Side-chain replacements in a minibinder against an Emiliania huxleyi helicase-associated domain

The binder covered a largely helical, acidic surface of the target, the helicase-associated domain-containing protein of Emiliania huxleyi. Glutamates there flanked a small patch of alanines, with a glutamine from another helix nearby. All structures and binding outcomes reported here came from computation rather than experiment.

Target sequence: RWASRQRMLRRTGALSDSMVDELDELGFVWDPLMHAWEQRLEELEAFAAENGHASPPVDYAQSPGLPAWVARQRVLHKRGELLSARREALEQLGFEFDPSSAKWEQ

Starting minibinder, 84 residues: MSPAERRRAMARRVIPLRLLRLRPFIDEESRRIVDETLEALRRGAPDEEIERLLDELAEAAAGNASAHAKVRRYARLFKRVVHQ

Predicted starting complex, target first:
Amino acid sequence: RWASRQRMLRRTGALSDSMVDELDELGFVWDPLMHAWEQRLEELEAFAAENGHASPPVDYAQSPGLPAWVARQRVLHKRGELLSARREALEQLGFEFDPSSAKWEQ
Amino acid sequence: MSPAERRRAMARRVIPLRLLRLRPFIDEESRRIVDETLEALRRGAPDEEIERLLDELAEAAAGNASAHAKVRRYARLFKRVVHQ
Repeated sequence: RWASRQRMLRRTGALSDSMVDELDELGFVWDPLMHAWEQRLEELEAFAAENGHASPPVDYAQSPGLPAWVARQRVLHKRGELLSARREALEQLGFEFDPSSAKWEQ
Repeated sequence: MSPAERRRAMARRVIPLRLLRLRPFIDEESRRIVDETLEALRRGAPDEEIERLLDELAEAAAGNASAHAKVRRYARLFKRVVHQ
């Protein structure tokens, strides 16, 4: 499939910088699973920078799916199913895997 | 710590994470500016220096539309947070 070939070519360094830029401008998703997860991470980072913490409210209109995504990361972590690279990325942000501690401090 | 100080601290924590994720996909000139920005953050440089470095990075990355767009978003976020 053409899209999978372009992703492989980028990973091996066989795509020129201009072709990578052109595909980006056309909206090509280089790693659909990683890109979707990275998009949510960037939404959380923006929330955190704007609000000083990484726990969006359930009615967060700017990114309506973000609170559910956050809750899912906590569930996966509790079950031991959160990929280590993803856990590390959230830890670097100061993400609270157990928000009950934060509630008690209020 | 005030809410504004907490937001500023978080923005200064988020920027290097985003720059490190971007670094493998940009040219040598842009990487030099990323490294310069990371060092400035490490030494506690003023917000104005970080803003200038992010603007310089966006300009250096202008030939890479994806990187340019991302850096412009990072710069706008940083400016919005530290000026409010």

The starting design met the target with helices 1 and 4. Binder M10, L77 and V81 together covered target A46, A48 and A49, while binder R18 and R21 formed salt bridges with target E45, and binder R80 with target E50. Each variant was built on the best design so far, called the baseline, and compared with it. All replacements were in the binder.

1. R8K replaced a helix 1 arginine that had no steady contact with the target. Judged against the baseline, the variant's predicted hold was looser. No reliable pose emerged, and the contacts did not explain why a replacement that conserved charge should matter. R8 was retained.

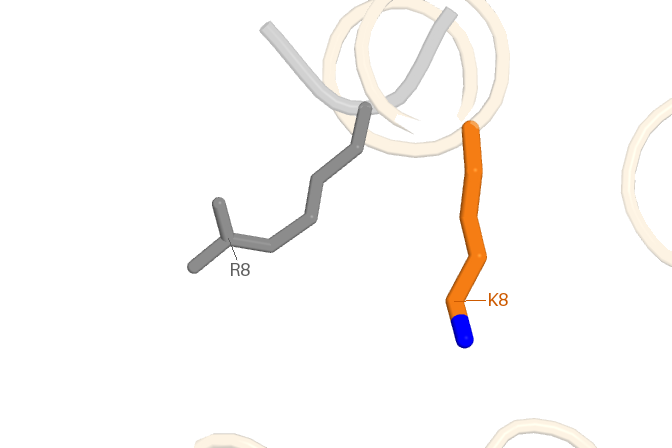
Binder R8K, with the old side chain in gray and the new in orange; target residues, blue in the close-ups, were too distant to be drawn here. Dashes in these pictures mark polar contacts in a single prediction; the text counts only contacts that most of the models share.

2. R21L/F25M/N64H changed R21, which paired with target E45, along with F25 in helix 1 and N64 in a loop, neither in steady contact. The replacements compromised predicted affinity and were dropped. The binder could not be placed with confidence. Leucine cannot form a salt bridge, a plausible cause, although the three changes were not separated.

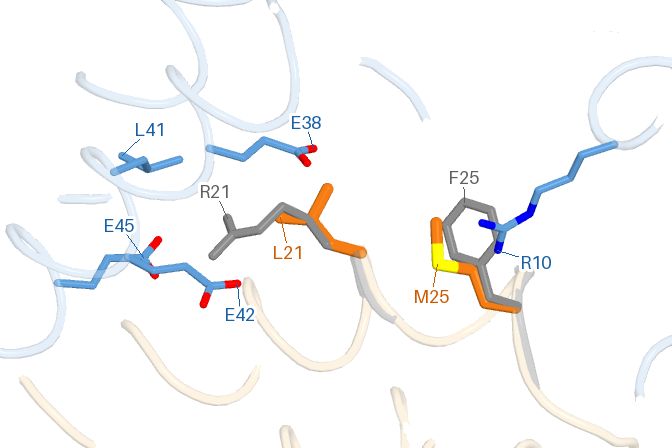
R21L and F25M overlaid on the baseline pose, with target R10, E38, L41, E42 and E45.

3. M10N/A65Y altered M10, which lay against target A48, A49 and G52, and A65, a helix 4 residue without a steady partner. There was reason to expect much weaker binding, so the baseline stood. The pose was uncertain. A short, polar asparagine would probably cover the alanine patch poorly, though the added tyrosine may also have interfered.

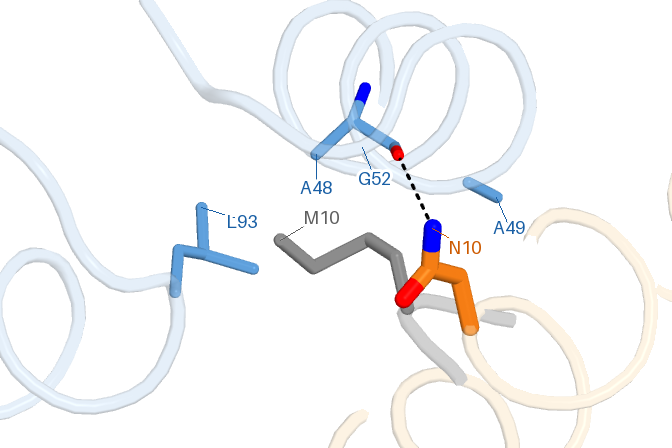
M10N beside target A48, A49, G52 and L93.

4. L17N/V81M changed L17 in helix 1, which rested on target Q92, and V81 in helix 4, which rested on target A49 and E50. Under this variant, the modelled interaction was strongly disfavored, and neither replacement was kept. No dependable arrangement was found. Lost nonpolar packing at position 17 or crowding at position 81 could each have contributed.

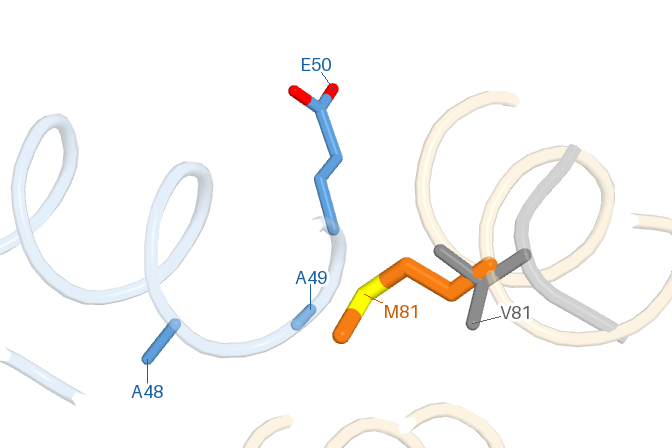
V81M overlaid on the baseline pose, with target A48, A49 and E50.

5. R7Y/L17V affected two helix 1 residues, R7 against target E50 and N51, and L17 against target Q92. The pair greatly impaired predicted binding and was discarded. The new contacts could not be established. Tyrosine removed a positive charge near a glutamate, and valine shortened the reach toward Q92, so either might have been responsible.

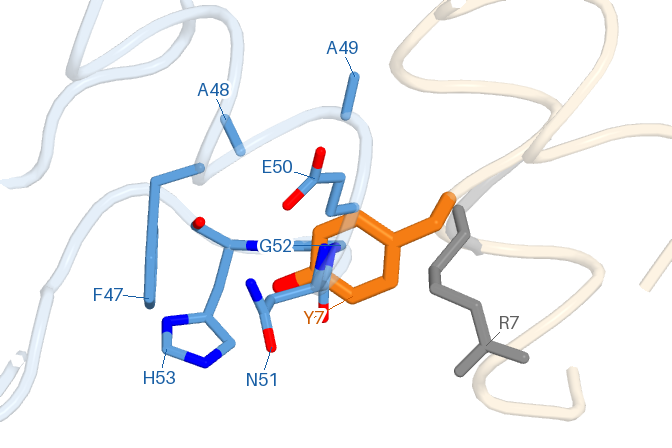
R7Y overlaid on the baseline pose, with target F47 through H53.

6. F25R replaced a helix 1 phenylalanine that made no lasting target contact. Taken on its own, it appeared to favor predicted binding by a large margin, and the variant became the baseline. R25 donated a hydrogen bond to the backbone of target F28. A long, positive side chain probably suited the acidic surroundings and extended the interface along helix 1.

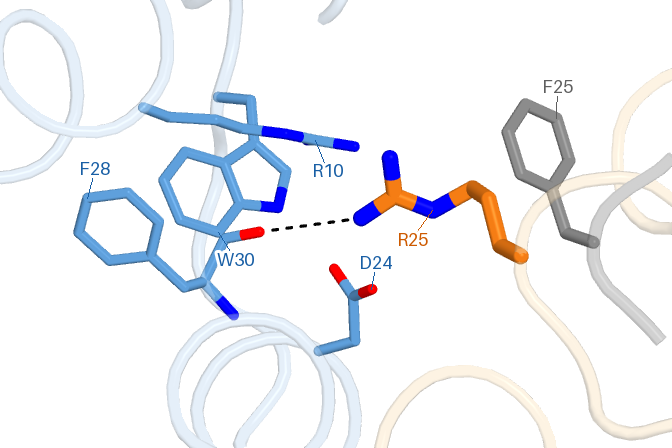
F25R with target R10, D24, F28 and W30.

7. R6Y/R13W/Y74H changed R6, which grazed target G52, and two hydrogen bond donors: R13 in helix 1, to the backbone of target Q92, and Y74 in helix 4, to target E42. The computed hold was far looser than that of the baseline, which was retained. No trustworthy pose remained. Disruption of either hydrogen bond, or the loss of two positive charges, offered possible explanations.

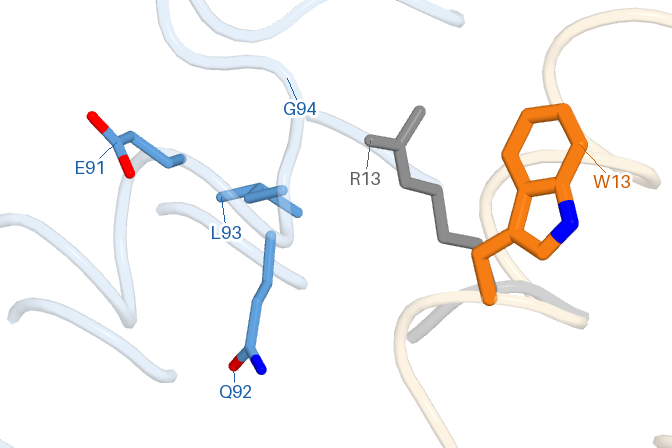
R13W overlaid on the baseline pose, with target E91, Q92, L93 and G94.

8. R21K exchanged the arginine that lay against target E38 and paired with target E45. It severely compromised predicted affinity and was rejected. K21 only brushed target L41. Binder R18 traded its hydrogen bond to the target E42 backbone for packing and a salt bridge with that residue, and binder V81 left target A49. Charge alone thus seemed insufficient at position 21, where the longer reach and broad guanidinium group of arginine probably mattered.

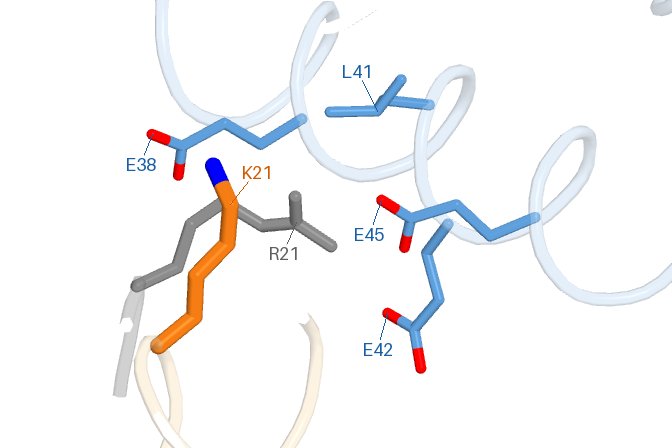
R21K with target E38, L41, E42 and E45.

9. A11G/A65G removed the methyl groups of A11, which lightly touched target A49, and A65, whose backbone was hydrogen-bonded to that of target E25. Binding was expected to be much weaker, and both alanines stayed. G11 kept its light contact and binder R13 gained packing against target L93, but G65 lost the backbone bond. Glycine may have loosened either helix, including the start of helix 4, where that bond had formed.

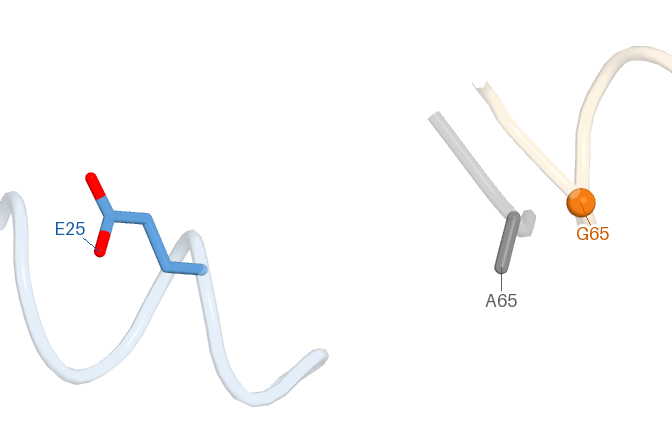
A65G with target E25.

10. R6K/R13A/Y74E returned to the residues that skimmed target G52, bonded to the target Q92 backbone and bonded to target E42, respectively. Interaction was predicted to be heavily disfavored, leaving the baseline unchanged. The placement was unresolved. Alanine could not supply the side-chain hydrogen bond of R13, and a glutamate at position 74 would probably repel E42.

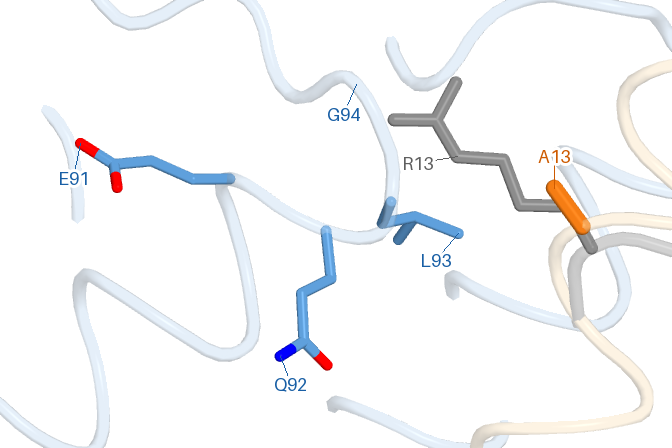
R13A with target E91, Q92, L93 and G94.

11. V81I enlarged the valine lying on target A49 and E50 by one carbon. It impaired modelled binding and was not adopted. I81 kept both partners and binder R25 gained a salt bridge with target E38, but binder L77 lost its packing against A49. The extra bulk may have shifted helix 4 on the alanine patch.

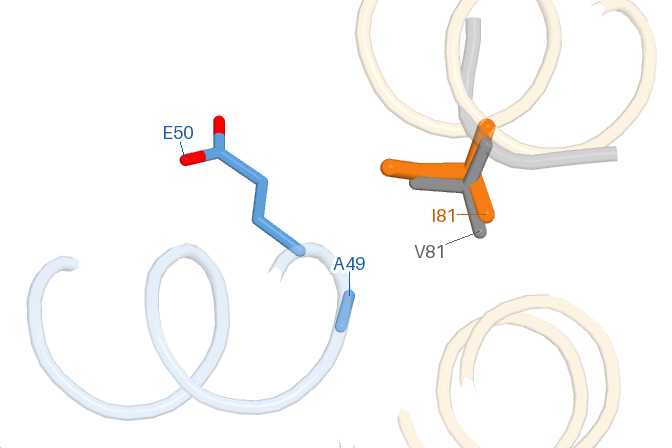
V81I with target A49 and E50.

12. R6H/R13E replaced R6, in marginal contact with target G52, and R13, bonded to the target Q92 backbone. Taken together, the replacements appeared to disfavor predicted binding sharply and were set aside. No convincing pose was obtained. A charged glutamate cannot donate the hydrogen bond that arginine made, although R13 had again been changed alongside R6, so its share was unknown.

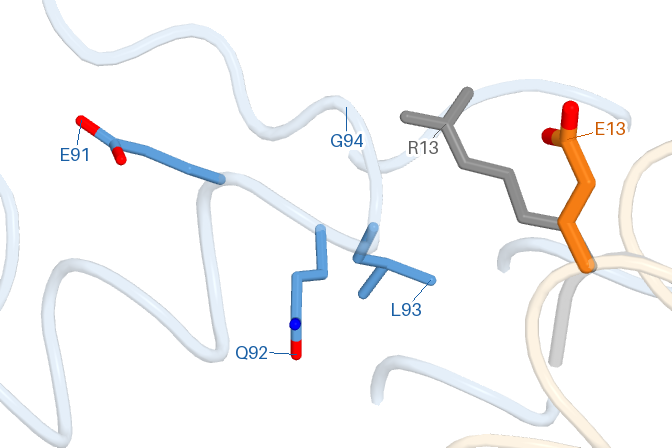
R13E overlaid on the baseline pose, with target E91, Q92, L93 and G94.

13. L77D changed the helix 4 leucine spanning target A46, A49 and E50. Relative to the baseline, the predicted hold was looser, and leucine was kept. D77 made only glancing contact with A46 and E50. Aspartate probably gave up nonpolar coverage of the alanines while bringing a negative charge close to a glutamate.

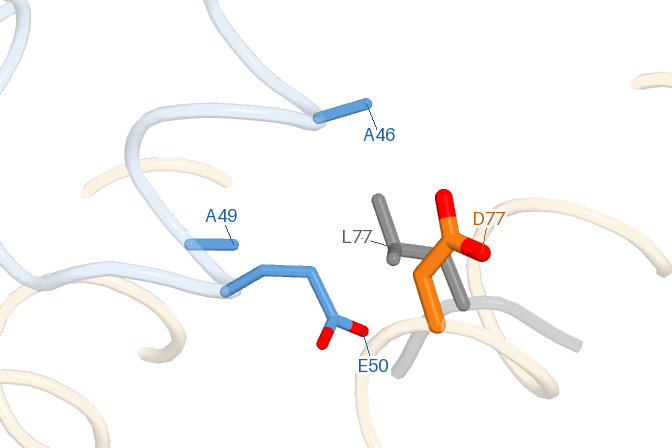
L77D with target A46, A49 and E50.

14. P16A/V34A/K70R altered residues in helices 1, 2 and 4, none in steady contact with the target. The combination boosted predicted affinity, and all three replacements entered the baseline. R70 formed a salt bridge with target E42, while binder R21 lost its packing against target E38. Neither new alanine engaged the target. The bridge was a likely contributor, but removing a proline may also have steadied helix 1.

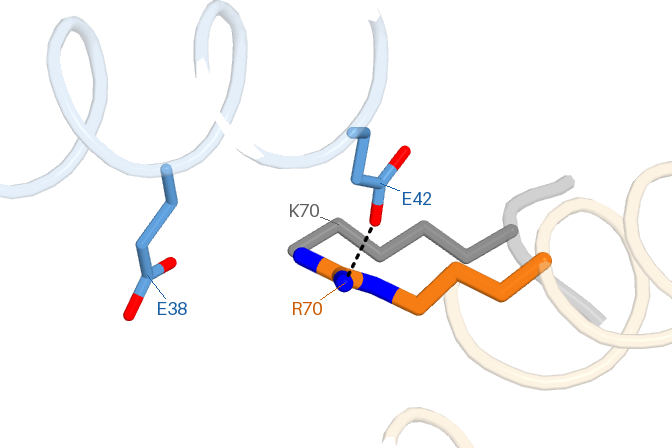
K70R with target E38 and E42.

15. R6T/R18H/R21K changed R6, at the edge of target G52, and both arginines paired with target E45. R18 also lay against E45 and bonded to the target E42 backbone. There was reason to expect far weaker binding, and the baseline was kept. T6 settled against G52 and K21 held the E45 bridge, but H18 had no steady partner. Binder A11 and R13 gained contacts with target A49 and Q92, respectively, while binder V81 again left A49. Given variant 8, R21K may have accounted for much of the loss.

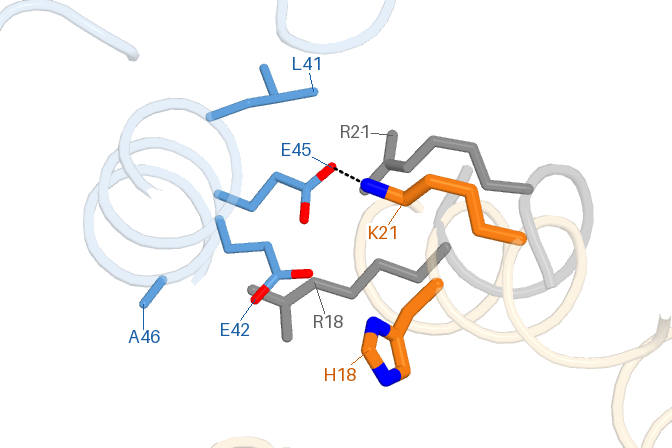
R18H and R21K with target L41, E42, E45 and A46.

16. R7K/L17F replaced R7, lying along target E50 and N51, and L17, now resting on target Q92 and L93. The computed interaction was strongly disfavored, and the variant was dropped. K7 kept both partners and added a hydrogen bond to the E50 backbone. F17 retained only Q92, and binder M10 lost target G52. The rigid ring may have fitted less well than leucine, but the lysine could not be ruled out as a cause.

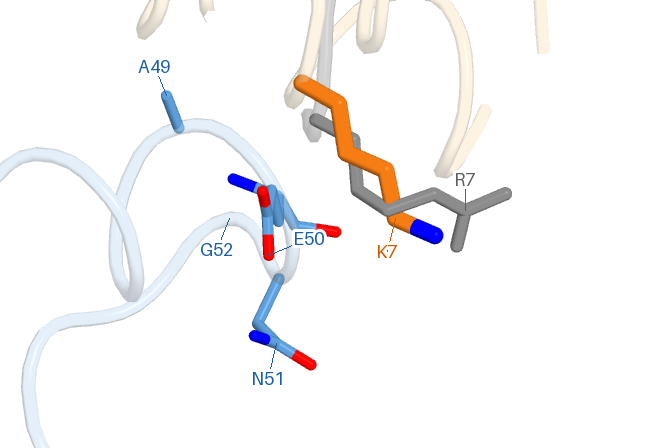
R7K with target A49, E50, N51 and G52.

17. R18F/T37I changed R18, with its packing and salt bridge at target E45 and its bond to the target E42 backbone, and T37, a helix 2 residue without steady contact. The pair improved predicted binding and was carried forward. F18 merely grazed E42, and I37 did not engage the target. However, binder R21 gained a salt bridge with E42, binder R70 one with target E38, and binder Y74 a hydrogen bond to E45. Removing R18 may have freed the glutamates for these neighbors, although an effect of I37 on the fold was also possible.

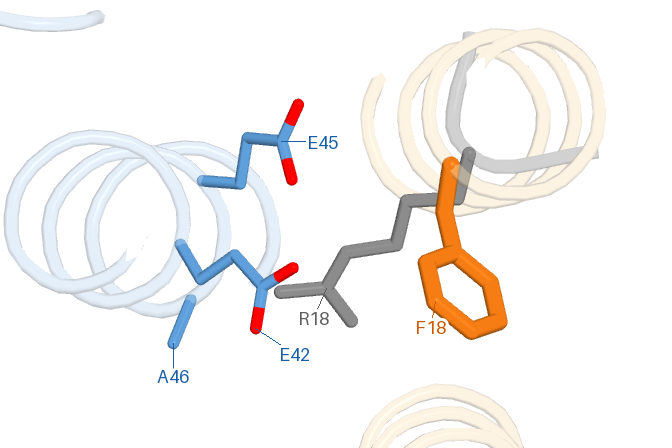
R18F with target E42, E45 and A46.

18. R13S/R21N/R70Y replaced three arginines: R13 engaged the backbone and side chain of target Q92, R21 lay on target L41 and bridged E42 and E45, and R70 bridged target E38 and E42. Together, the replacements appeared to disfavor modelled binding greatly, and none was kept. The binder had no well-defined position. Loss of charge pairing across the glutamate cluster was a likely reason.

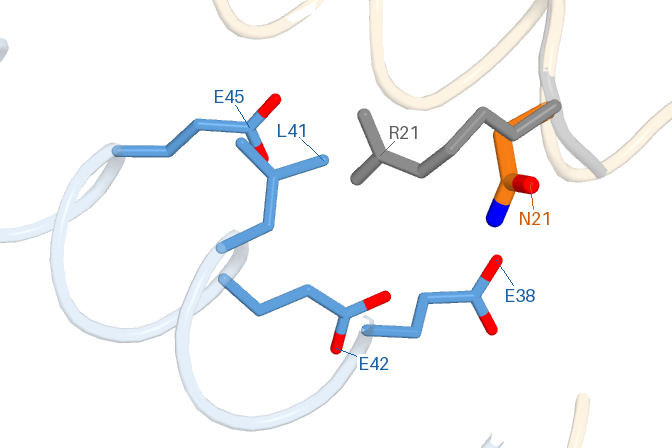
R21N overlaid on the baseline pose, with target E38, L41, E42 and E45.

19. Y74R/L77Y altered Y74, which rested on target E42 and bonded to E45, and L77, which covered target A46, A49 and E50. The predicted hold was much looser, and the baseline stood. New contacts could not be assigned reliably. Added positive charge apparently did not compensate for losing the ring at position 74, for a bulkier group over the alanines, or for both.

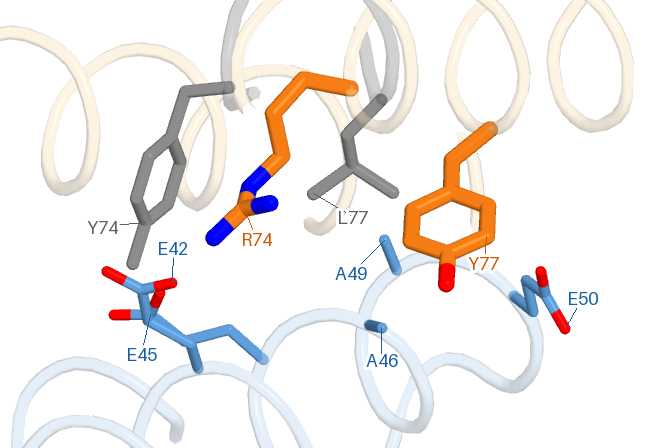
Y74R and L77Y with target E42, E45, A46, A49 and E50.

The best design overall was variant 17, carrying P16A/R18F/F25R/V34A/T37I/K70R. It was predicted to bind far better than the starting design, and its interface was modelled with confidence.

Final sequence: MSPAERRRAMARRVIALFLLRLRPRIDEESRRIADEILEALRRGAPDEEIERLLDELAEAAAGNASAHARVRRYARLFKRVVHQ

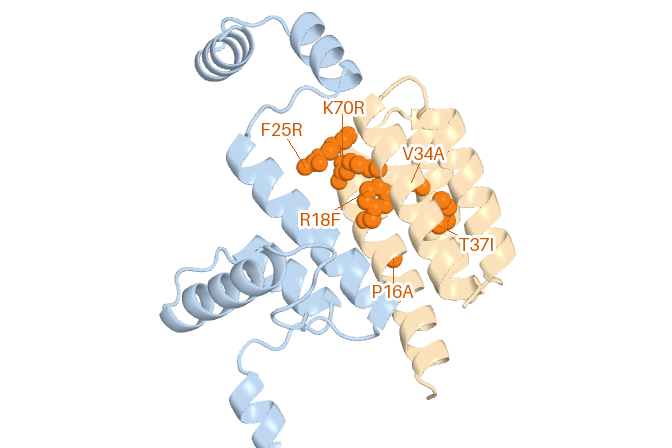
The final complex, with the target in pale blue, the binder in pale orange and side chains that differ from the start as orange spheres.

The predictions favored a binder that met the target's glutamates with arginines and its alanines with closely fitting nonpolar side chains. In the final model, binder R21, R25, R70 and R73 paired with the cluster of target E38, E42 and E45, with R25 now bridging to E38 instead of bonding to target F28. Binder Y74 added ring packing and a hydrogen bond there, and binder R80 paired with target E50. The evidence for arginine was clearest at positions 21 and 25, both tested singly, whereas position 18 did not require it.

Binder M10, L77 and V81 covered the alanine patch, and single replacements supported leucine over aspartate at 77 and valine over isoleucine at 81. Along helix 1, R7 lay against target E50 and N51, V14 against target E45, and L17 against target Q92 and L93, while R13 donated hydrogen bonds to Q92. The predictions argued against treating lysine as equivalent to arginine, placing acidic groups opposite this surface, and adding bulk over the alanines. Less directly, from combined replacements, they also favored keeping R13, M10 and L17 and avoiding glycine in the contacting helices.